Biochemist: The target is a DUF1064 domain-containing protein from unclassified Acidithiobacillales.

Target sequence: MKKKGPRVRNPRRKPDRYQNIEKHKHPDGTVCDSKRELKRYEELLLMQRAGVIRDLTVHPRYAITIGGTPIKIRSAGYPNGRHLTYVADFEYHDLERSKLVIEDVKMQSGFRTEVYKIKKALMEAMGYAITEY

Starting minibinder: QTFLERMAEVQDRTKREALELLRKGGLKNPPLLEAFDTLHDIFSDLLRQRQRSGSRSGAPPPPFDRALRIIARRMERFVRKIEREIRRR

In silico complex, binder last:
Amino acid sequence: MKKKGPRVRNPRRKPDRYQNIEKHKHPDGTVCDSKRELKRYEELLLMQRAGVIRDLTVHPRYAITIGGTPIKIRSAGYPNGRHLTYVADFEYHDLERSKLVIEDVKMQSGFRTEVYKIKKALMEAMGYAITEY
Amino acid sequence: QTFLERMAEVQDRTKREALELLRKGGLKNPPLLEAFDTLHDIFSDLLRQRQRSGSRSGAPPPPFDRALRIIARRMERFVRKIEREIRRR
């Protein structure tokens, strides 16, 4: 029933609060950036409990370095500069393949910002394979 | 012309072309320009680091050269994107 009767049960929740709680937050307190990311997190949790992966990390952060040196940028409102970082959706160890997996969940549309594409390319130049799920 | 000279030329050319296009047509796409500025910052820092590394050691610089090529191509694409946005007027 898309309307909930006249109004006392569900008159009008604030969209941000309702959407954020139901779509993107896991009961364990973990906040995901999309519905697809949350679904993948739940899958990875099950795989970890089953002993298929270990060391699951949400939103791991990597310093982007070339030749061991961090890249510093000043654009986008950082006049004193900041180091360039990449944040993936998940990182875990695949026990069957004995390898580290760095994973980004792909949007349904396949859309990626130009900055994301640059950061992914730099991570690959550092020798990290980024798995797009 | 050496690899580093080619990369410095890409940097100078793409910046010059972007600035000229902005003077002619004005800015109509702030996110596009922000992305270009970010690319240019990354490229400038990489080029500076590569020049220091290669000059002193003579060691092979594969990670710098790969990254520089990737970013150079993206900067050239962004200039064409800016040009297309301005010419749609």
């Amino acid at each position: 029933m898309k309307k909930k009767g006249p109004r006392v049960r569900n008159p009008r929740r604030k969209p941000d609060r309702y959407q954020n709680i139901e779509k993107h937050k896991h009961p364990d307190g973990t906040v995901c950036d999309s519905k697809r990311e949350l679904k993948r997190y739940e899958e990875l949790l099950l795989m970890q409990r089953a002993g298929v992966i270990r060391d699951l990390t949400v939103h791991p952060r990597y310093a982007i370095t070339i030749g061991g040196t961090p890249i510093k940028i000043r654009s986008a409102g950082y006049p004193n500069g900041r180091h360039l970082t990449y944040v993936a959706d998940f990182e875990y160890h695949d026990l069957e393949r004995s390898k580290l997996v760095i994973e980004d969940v792909k949007m349904q549309s396949g859309f990626r910002t130009e900055v994301y594409k640059i950061k992914k390319a730099l991570m690959e130049a550092m020798g990290y394979a980024i798995t797009e799920y | 012309q050496t690899f580093l000279e080619r990369m410095a030329e890409v940097q100078d050319r793409t910046k010059r072309e972007a600035l000229e296009l902005l003077r002619k047509g004005g800015l109509k796409n702030p996110p596009l320009l922000e992305a270009f500025d970010t690319l240019h910052d990354i490229f400038s820092d990489l080029l500076r680091q590569r020049q220091r590394s290669g000059s002193r050691s003579g060691a092979p610089p594969p990670p710098f050269d790969r990254a520089l090529r990737i970013i150079a191509r993206r900067m050239e694409r962004f200039v064409r994107k800016i040009e297309r946005e301005i010419r749609r007027r």

Structural biologist: The structures and binding outcomes here are all computed predictions, with no measured affinities behind them.

Biochemist: What does aspartate in place of the binder's Asn29 do?

Structural biologist: Predicted affinity increases, and this variant becomes the reference. The asparagine, in a loop, has no consistent contact with the target, while aspartate just grazes the target's Phe111. So faint a contact doesn't explain the gain.

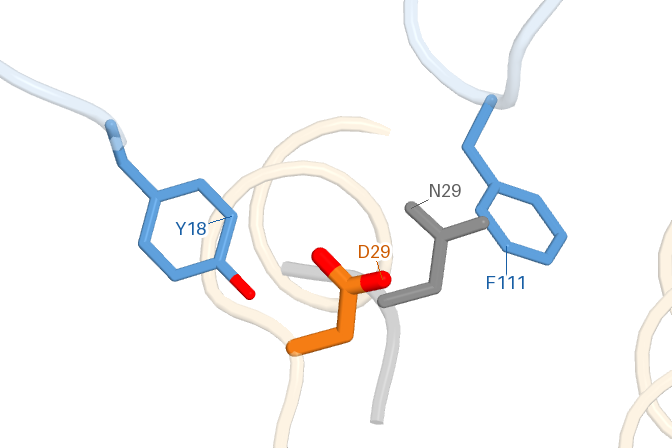
Aspartate in place of Asn29 near the target's Tyr18 and Phe111, with the old side chain gray, the new one orange and target residues blue. In every panel, a dashed line is a polar contact in that particular model; some don't hold up in repeat predictions, and the text doesn't count them.

Biochemist: And arginine in place of Ile71, on the binder's third helix?

Structural biologist: Predicted binding is much weaker, so isoleucine stays. It rests against the target's Ile118, whereas the arginine variant cannot be placed reliably on the target. A long, charged side chain probably suits this hydrophobic surface poorly.

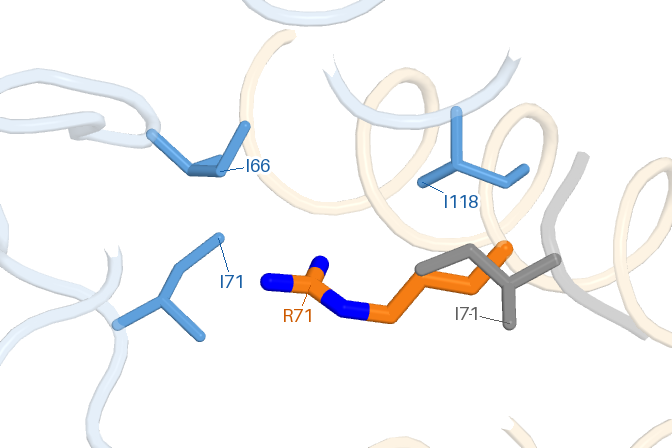
Arginine in place of Ile71, overlaid on the earlier pose beside the target's Ile66, Ile71 and Ile118.

Biochemist: What about alanine in place of Phe78, further along that helix?

Structural biologist: That is expected to hurt badly, and the reference stands. The ring lies against the target's Phe111 and Glu114; without it, no convincing complex emerges. A methyl group presumably cannot fill the space the ring leaves.

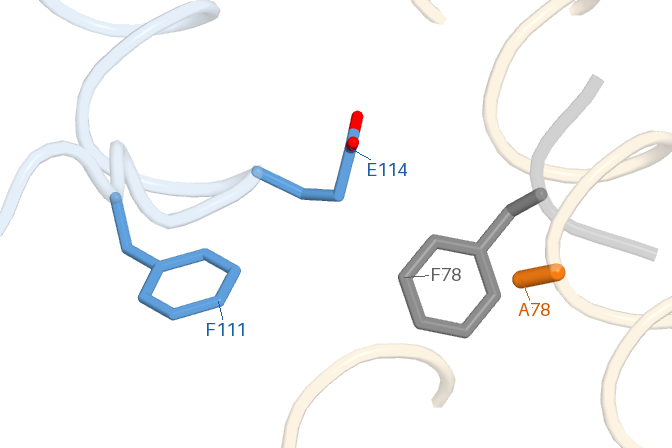
Alanine in place of Phe78, with the target's Phe111 and Glu114.

Biochemist: On the binder's second helix, how does arginine fare in place of Asp41?

Structural biologist: The predicted effect is strongly negative, so aspartate remains. It sits against the target's Ile73, while the variant has no dependable binding position. Reversing the charge so near the target's Arg74 could cause repulsion, and the extra length may crowd that loop.

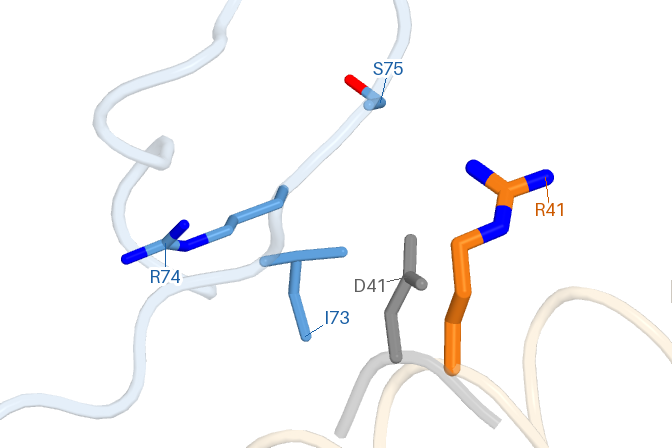
Arginine in place of Asp41, with the target's Ile73, Arg74 and Ser75.

Biochemist: Back on the third helix, what happens with methionine in place of Ala67?

Structural biologist: Predicted affinity increases greatly, making this the new reference. Alanine reaches only the target's Ile66. Methionine keeps that contact and extends to Ala121 and Leu122 on the target's helix, while the binder's Ile42 picks up the target's Ile118. The longer, flexible side chain appears to fill hydrophobic space between strand and helix.

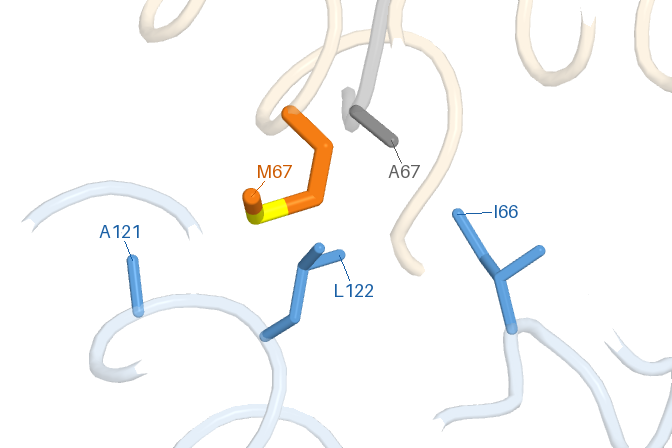
Methionine in place of Ala67, with the target's Ile66, Ala121 and Leu122.

Biochemist: Suppose the binder's second helix has aspartate in place of Pro31.

Structural biologist: That is predicted to improve binding, and it joins Asp29 and Met67 in the reference. Proline only brushes the target's Arg112, but aspartate forms a salt bridge with it. The charge pairing may account for the gain, even though the binder's Leu39 and Arg74 lose the target's Ile118 as the binder's Ile70 gains it.

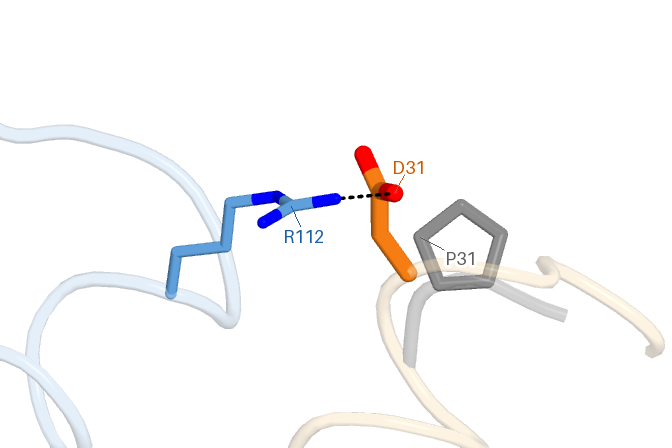
Aspartate in place of Pro31, with the target's Arg112.

Biochemist: How does leucine compare in place of the binder's Met67?

Structural biologist: Predicted binding is about the same, so methionine stays. Leucine retains the target's Ala121 and Leu122 but trades Ile66 for Ala125. The binder's Thr38, Leu46 and Pro62 also lose contacts. Either medium-sized hydrophobic side chain seems able to serve here.

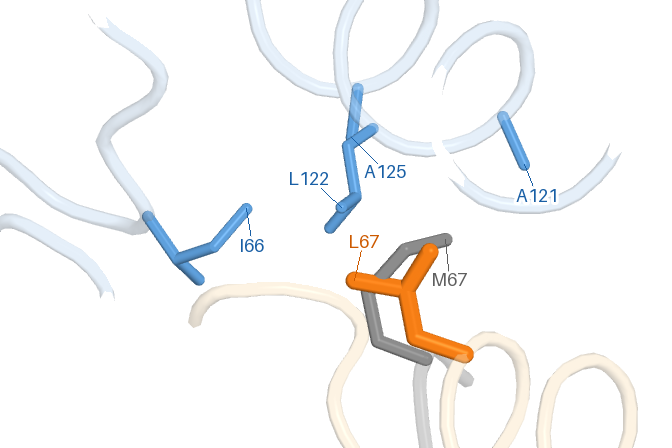
Leucine in place of Met67, with the target's Ile66, Ala121, Leu122 and Ala125.

Biochemist: What comes of glutamate in place of Ile70, a turn along the binder's helix?

Structural biologist: The predicted effect is neutral, and the change is not kept. Isoleucine meets the target's Ile118 and Ala121; glutamate meets only Ile118, which the binder's Ile42 now loses. Tolerance of a charge suggests a partly exposed position, where the carboxylate can reach water.

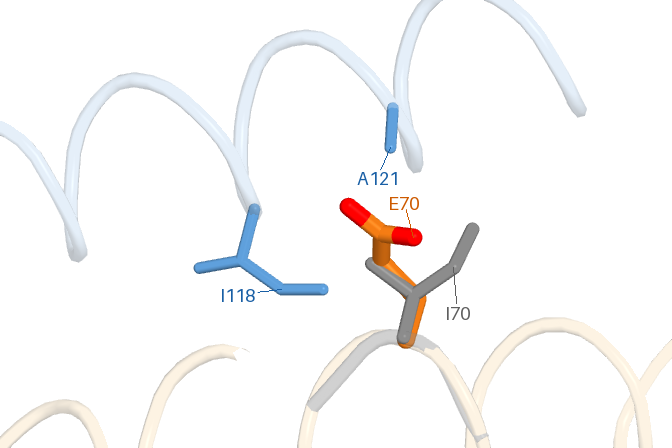
Glutamate in place of Ile70, with the target's Ile118 and Ala121.

Biochemist: And tyrosine in place of the binder's Met67?

Structural biologist: Predicted affinity decreases, so the reference keeps methionine. Tyrosine touches the target's Ile66, Leu122 and Ala125 but misses Ala121. Elsewhere, the binder's Asp41 exchanges its salt bridge to the target's Arg74 for a hydrogen bond to the backbone of Ser75. The rigid ring may be too bulky, nudging the binder out of position.

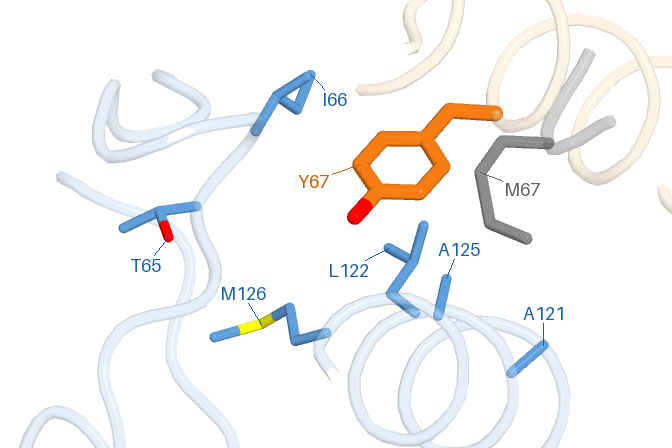
Tyrosine in place of Met67, with target residues including Ile66, Ala121, Leu122 and Ala125.

Biochemist: What does alanine do in place of the binder's Ile71?

Structural biologist: Predicted affinity hardly moves, and isoleucine is retained. Its contact with the target's Ile118 dwindles to a light touch with alanine, so that packing looks dispensable. Arginine's difficulty here probably comes from its charge or length.

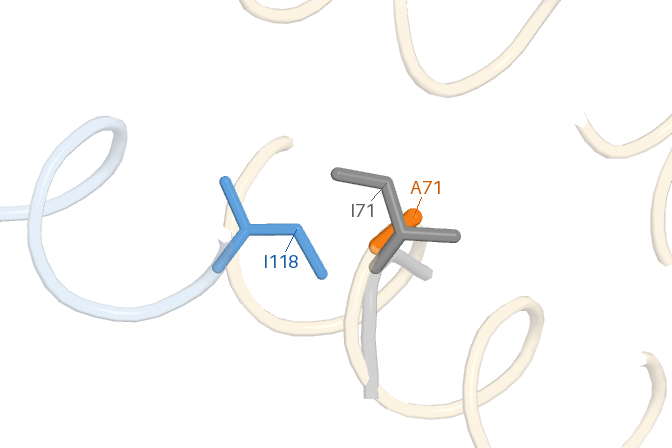
Alanine in place of Ile71, with the target's Ile118.

Biochemist: On the binder's second helix, what about valine in place of Leu32?

Structural biologist: It is expected neither to help nor to hurt, leaving the reference as it is. Both side chains lean on the target's Phe111, and in the variant the binder's Ile82 does too. A smaller hydrophobic residue apparently covers that ring adequately.

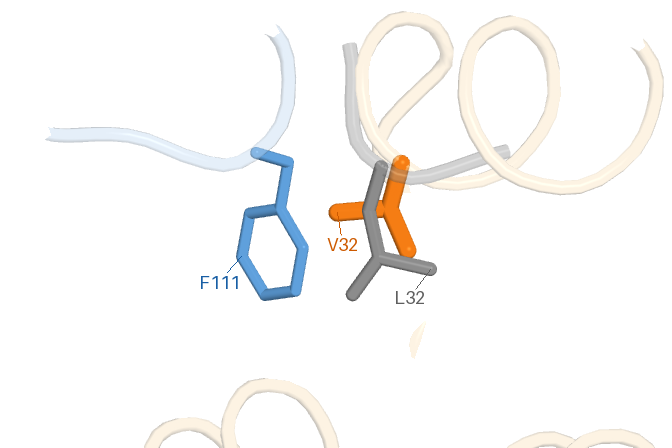
Valine in place of Leu32, with the target's Phe111.

Biochemist: What is the result of tyrosine in place of the binder's Phe78?

Structural biologist: It is predicted to impair binding severely, so phenylalanine stays. The original ring nestles against the target's Phe111 and Glu114, but the variant yields no trustworthy arrangement. The added hydroxyl may lack room or a hydrogen-bond partner. Together with alanine, this suggests a closely fitted site.

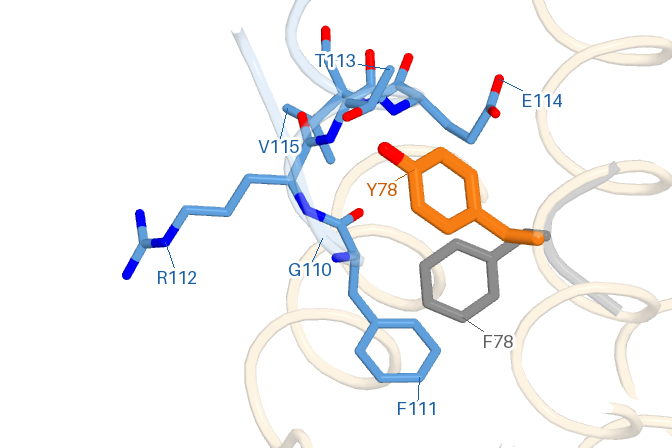
Tyrosine in place of Phe78, overlaid on the earlier pose beside the target's Gly110 through Val115.

Biochemist: And valine in place of the binder's Ile70?

Structural biologist: Predicted binding is essentially unchanged, and so is the reference. Like glutamate, valine keeps the target's Ile118 and gives up Ala121, which suggests that reaching Ala121 from here adds little.

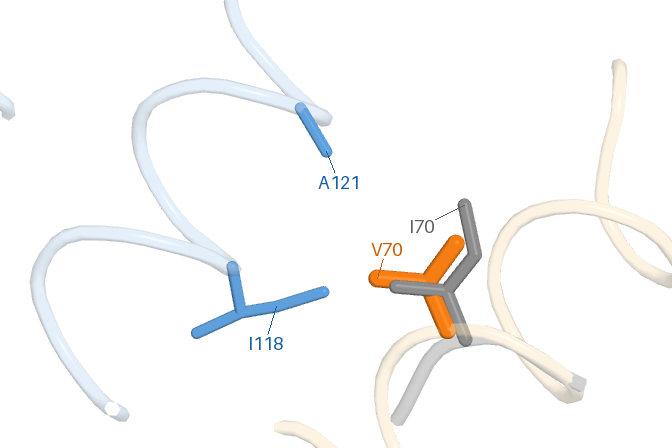
Valine in place of Ile70, with the target's Ile118 and Ala121.

Biochemist: How about glutamine in place of Asp37, on the binder's second helix?

Structural biologist: There is no clear predicted effect, so aspartate stays. Its salt bridge with the target's Arg74 gives way to a glancing contact, while the binder's Asp31 settles against the target's Arg112. The bridge may be expendable because the binder's Asp41 pairs with the same arginine.

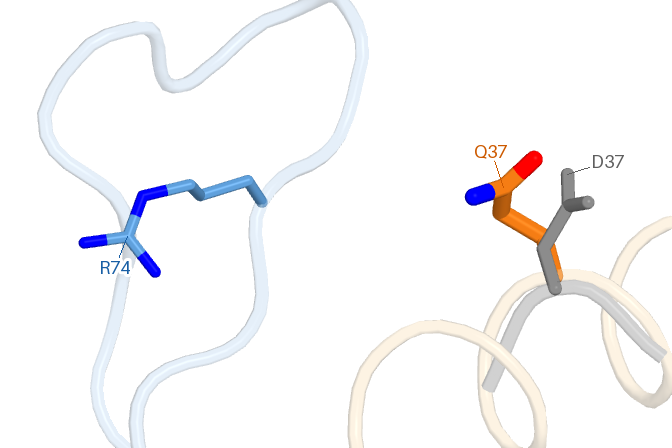
Glutamine in place of Asp37, with the target's Arg74.

Biochemist: What follows from glutamate in place of the binder's Asp31?

Structural biologist: Predicted affinity holds level, and the reference keeps aspartate. Glutamate preserves the salt bridge with the target's Arg112 and also lies along its side chain, though the binder's Asp41 loses some packing with the target's Arg74. Either length of acid seems acceptable.

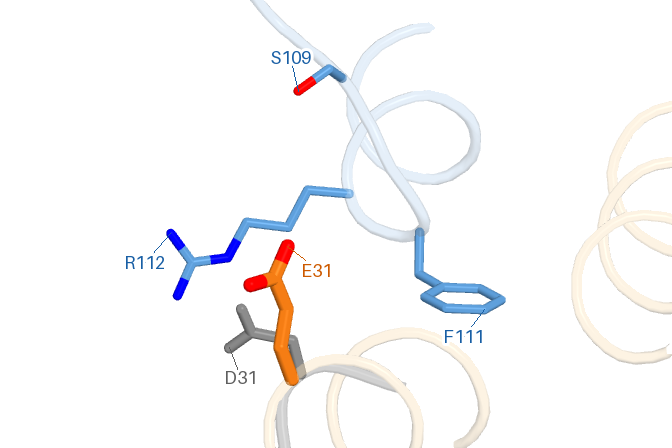
Glutamate in place of Asp31, with the target's Ser109, Phe111 and Arg112.

Biochemist: Nearby on the binder, what about aspartate in place of Glu34?

Structural biologist: The predicted effect is negligible, and glutamate remains. It only skims the target's Arg112, and the shorter aspartate has no lasting contact, so this position looks peripheral. The binder's Asp41 also loses its salt bridge to the target's Arg74, without evident cost.

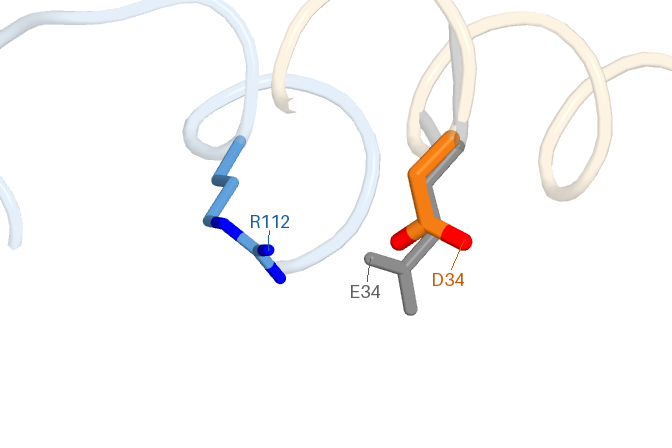
Aspartate in place of Glu34, with the target's Arg112.

Biochemist: How does isoleucine do in place of the binder's Leu32?

Structural biologist: Predicted binding is comparable, so leucine stays. As with valine, contact with the target's Phe111 persists and the binder's Ile82 joins in. The exact branching seems unimportant here.

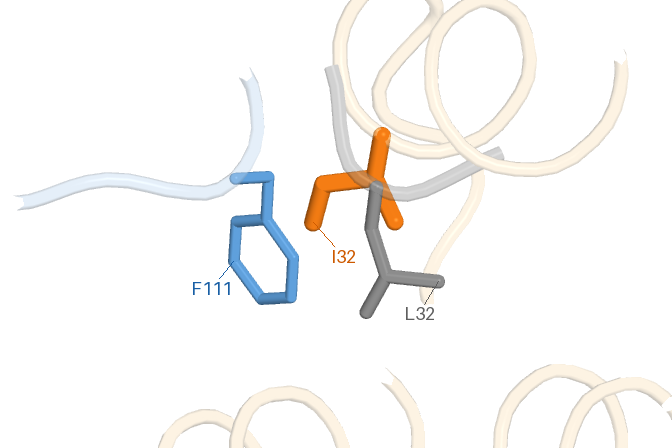
Isoleucine in place of Leu32, with the target's Phe111.

Biochemist: And proline in place of Asp29, in the binder's loop?

Structural biologist: Predicted affinity is much the same, and aspartate is retained. The faint touch on the target's Phe111 disappears, as does the salt bridge between the binder's Asp31 and the target's Arg112. So position 29 does not seem to need a charge, and that bridge may not be the whole reason for the gain at 31.

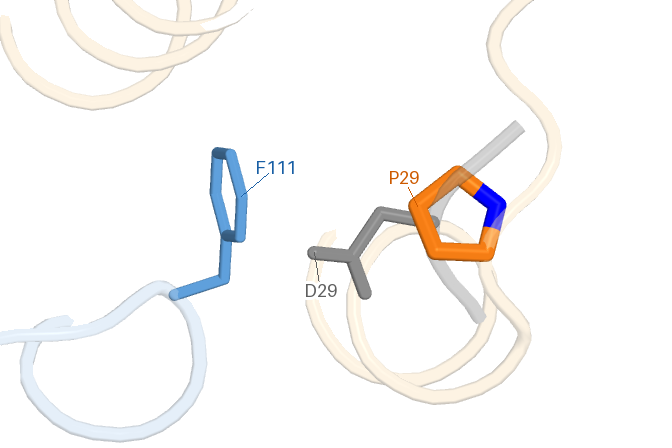
Proline in place of Asp29, with the target's Phe111.

Biochemist: What happens with leucine in place of Ile42, on the binder's second helix?

Structural biologist: Predicted binding is far weaker, so isoleucine stays. It contacts the target's Leu84 and Ile118; leucine keeps Ile118 but swaps Leu84 for the target's Ile71. The binder's Asp41 loses its packing and salt bridge with the target's Arg74, and its Pro62 leaves the target's Gly67. Despite new contacts elsewhere, the different branching seems to unsettle the fit.

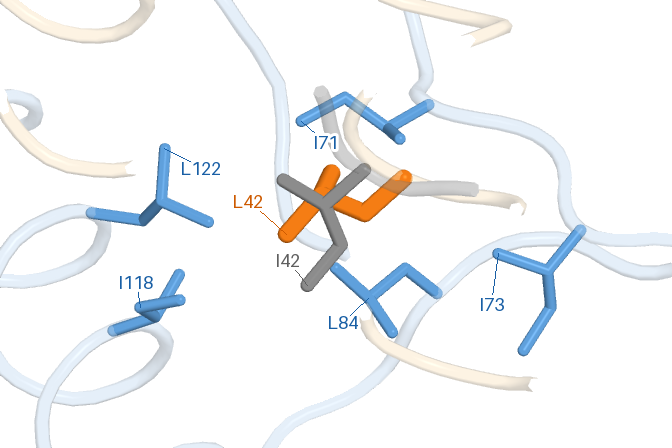
Leucine in place of Ile42, with the target's Ile71, Ile73, Leu84, Ile118 and Leu122.

Biochemist: Which design comes out best overall?

Structural biologist: The one combining Asp29, Asp31 and Met67. Its predicted binding is much stronger than the starting design's, and its interface is modelled with confidence.

Final sequence: QTFLERMAEVQDRTKREALELLRKGGLKDPDLLEAFDTLHDIFSDLLRQRQRSGSRSGAPPPPFDRMLRIIARRMERFVRKIEREIRRR

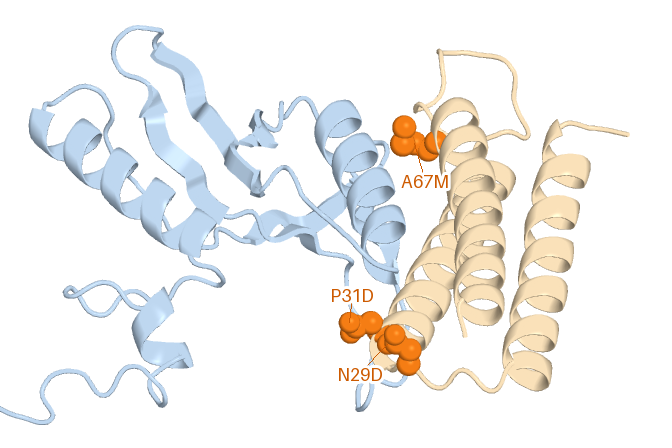
The whole final complex, with the target pale blue, the binder pale orange and side chains that differ from the start as orange spheres.

Biochemist: So what does this target want from a binder?

Structural biologist: The predictions favor closely fitted hydrophobic side chains flanked by acids. On the binder, that means methionine or leucine at 67, facing the target's Ala121 and Leu122; isoleucine at 42, against the target's Leu84 and Ile118; and phenylalanine at 78, against the target's Phe111 and Glu114. They also favor aspartate at 41, beside the target's Arg74, and either acid at 31, near the target's Arg112.

Binder position 32 accepts leucine, valine or isoleucine, while 34, 37 and 70 tolerate the alternatives tried, and 71 can shrink to alanine. The predictions argue against arginine at 41 or 71, alanine or tyrosine at 67 or 78, and leucine at 42. At the tightly fitted positions, even an added hydroxyl or a shifted methyl group can sharply weaken predicted binding.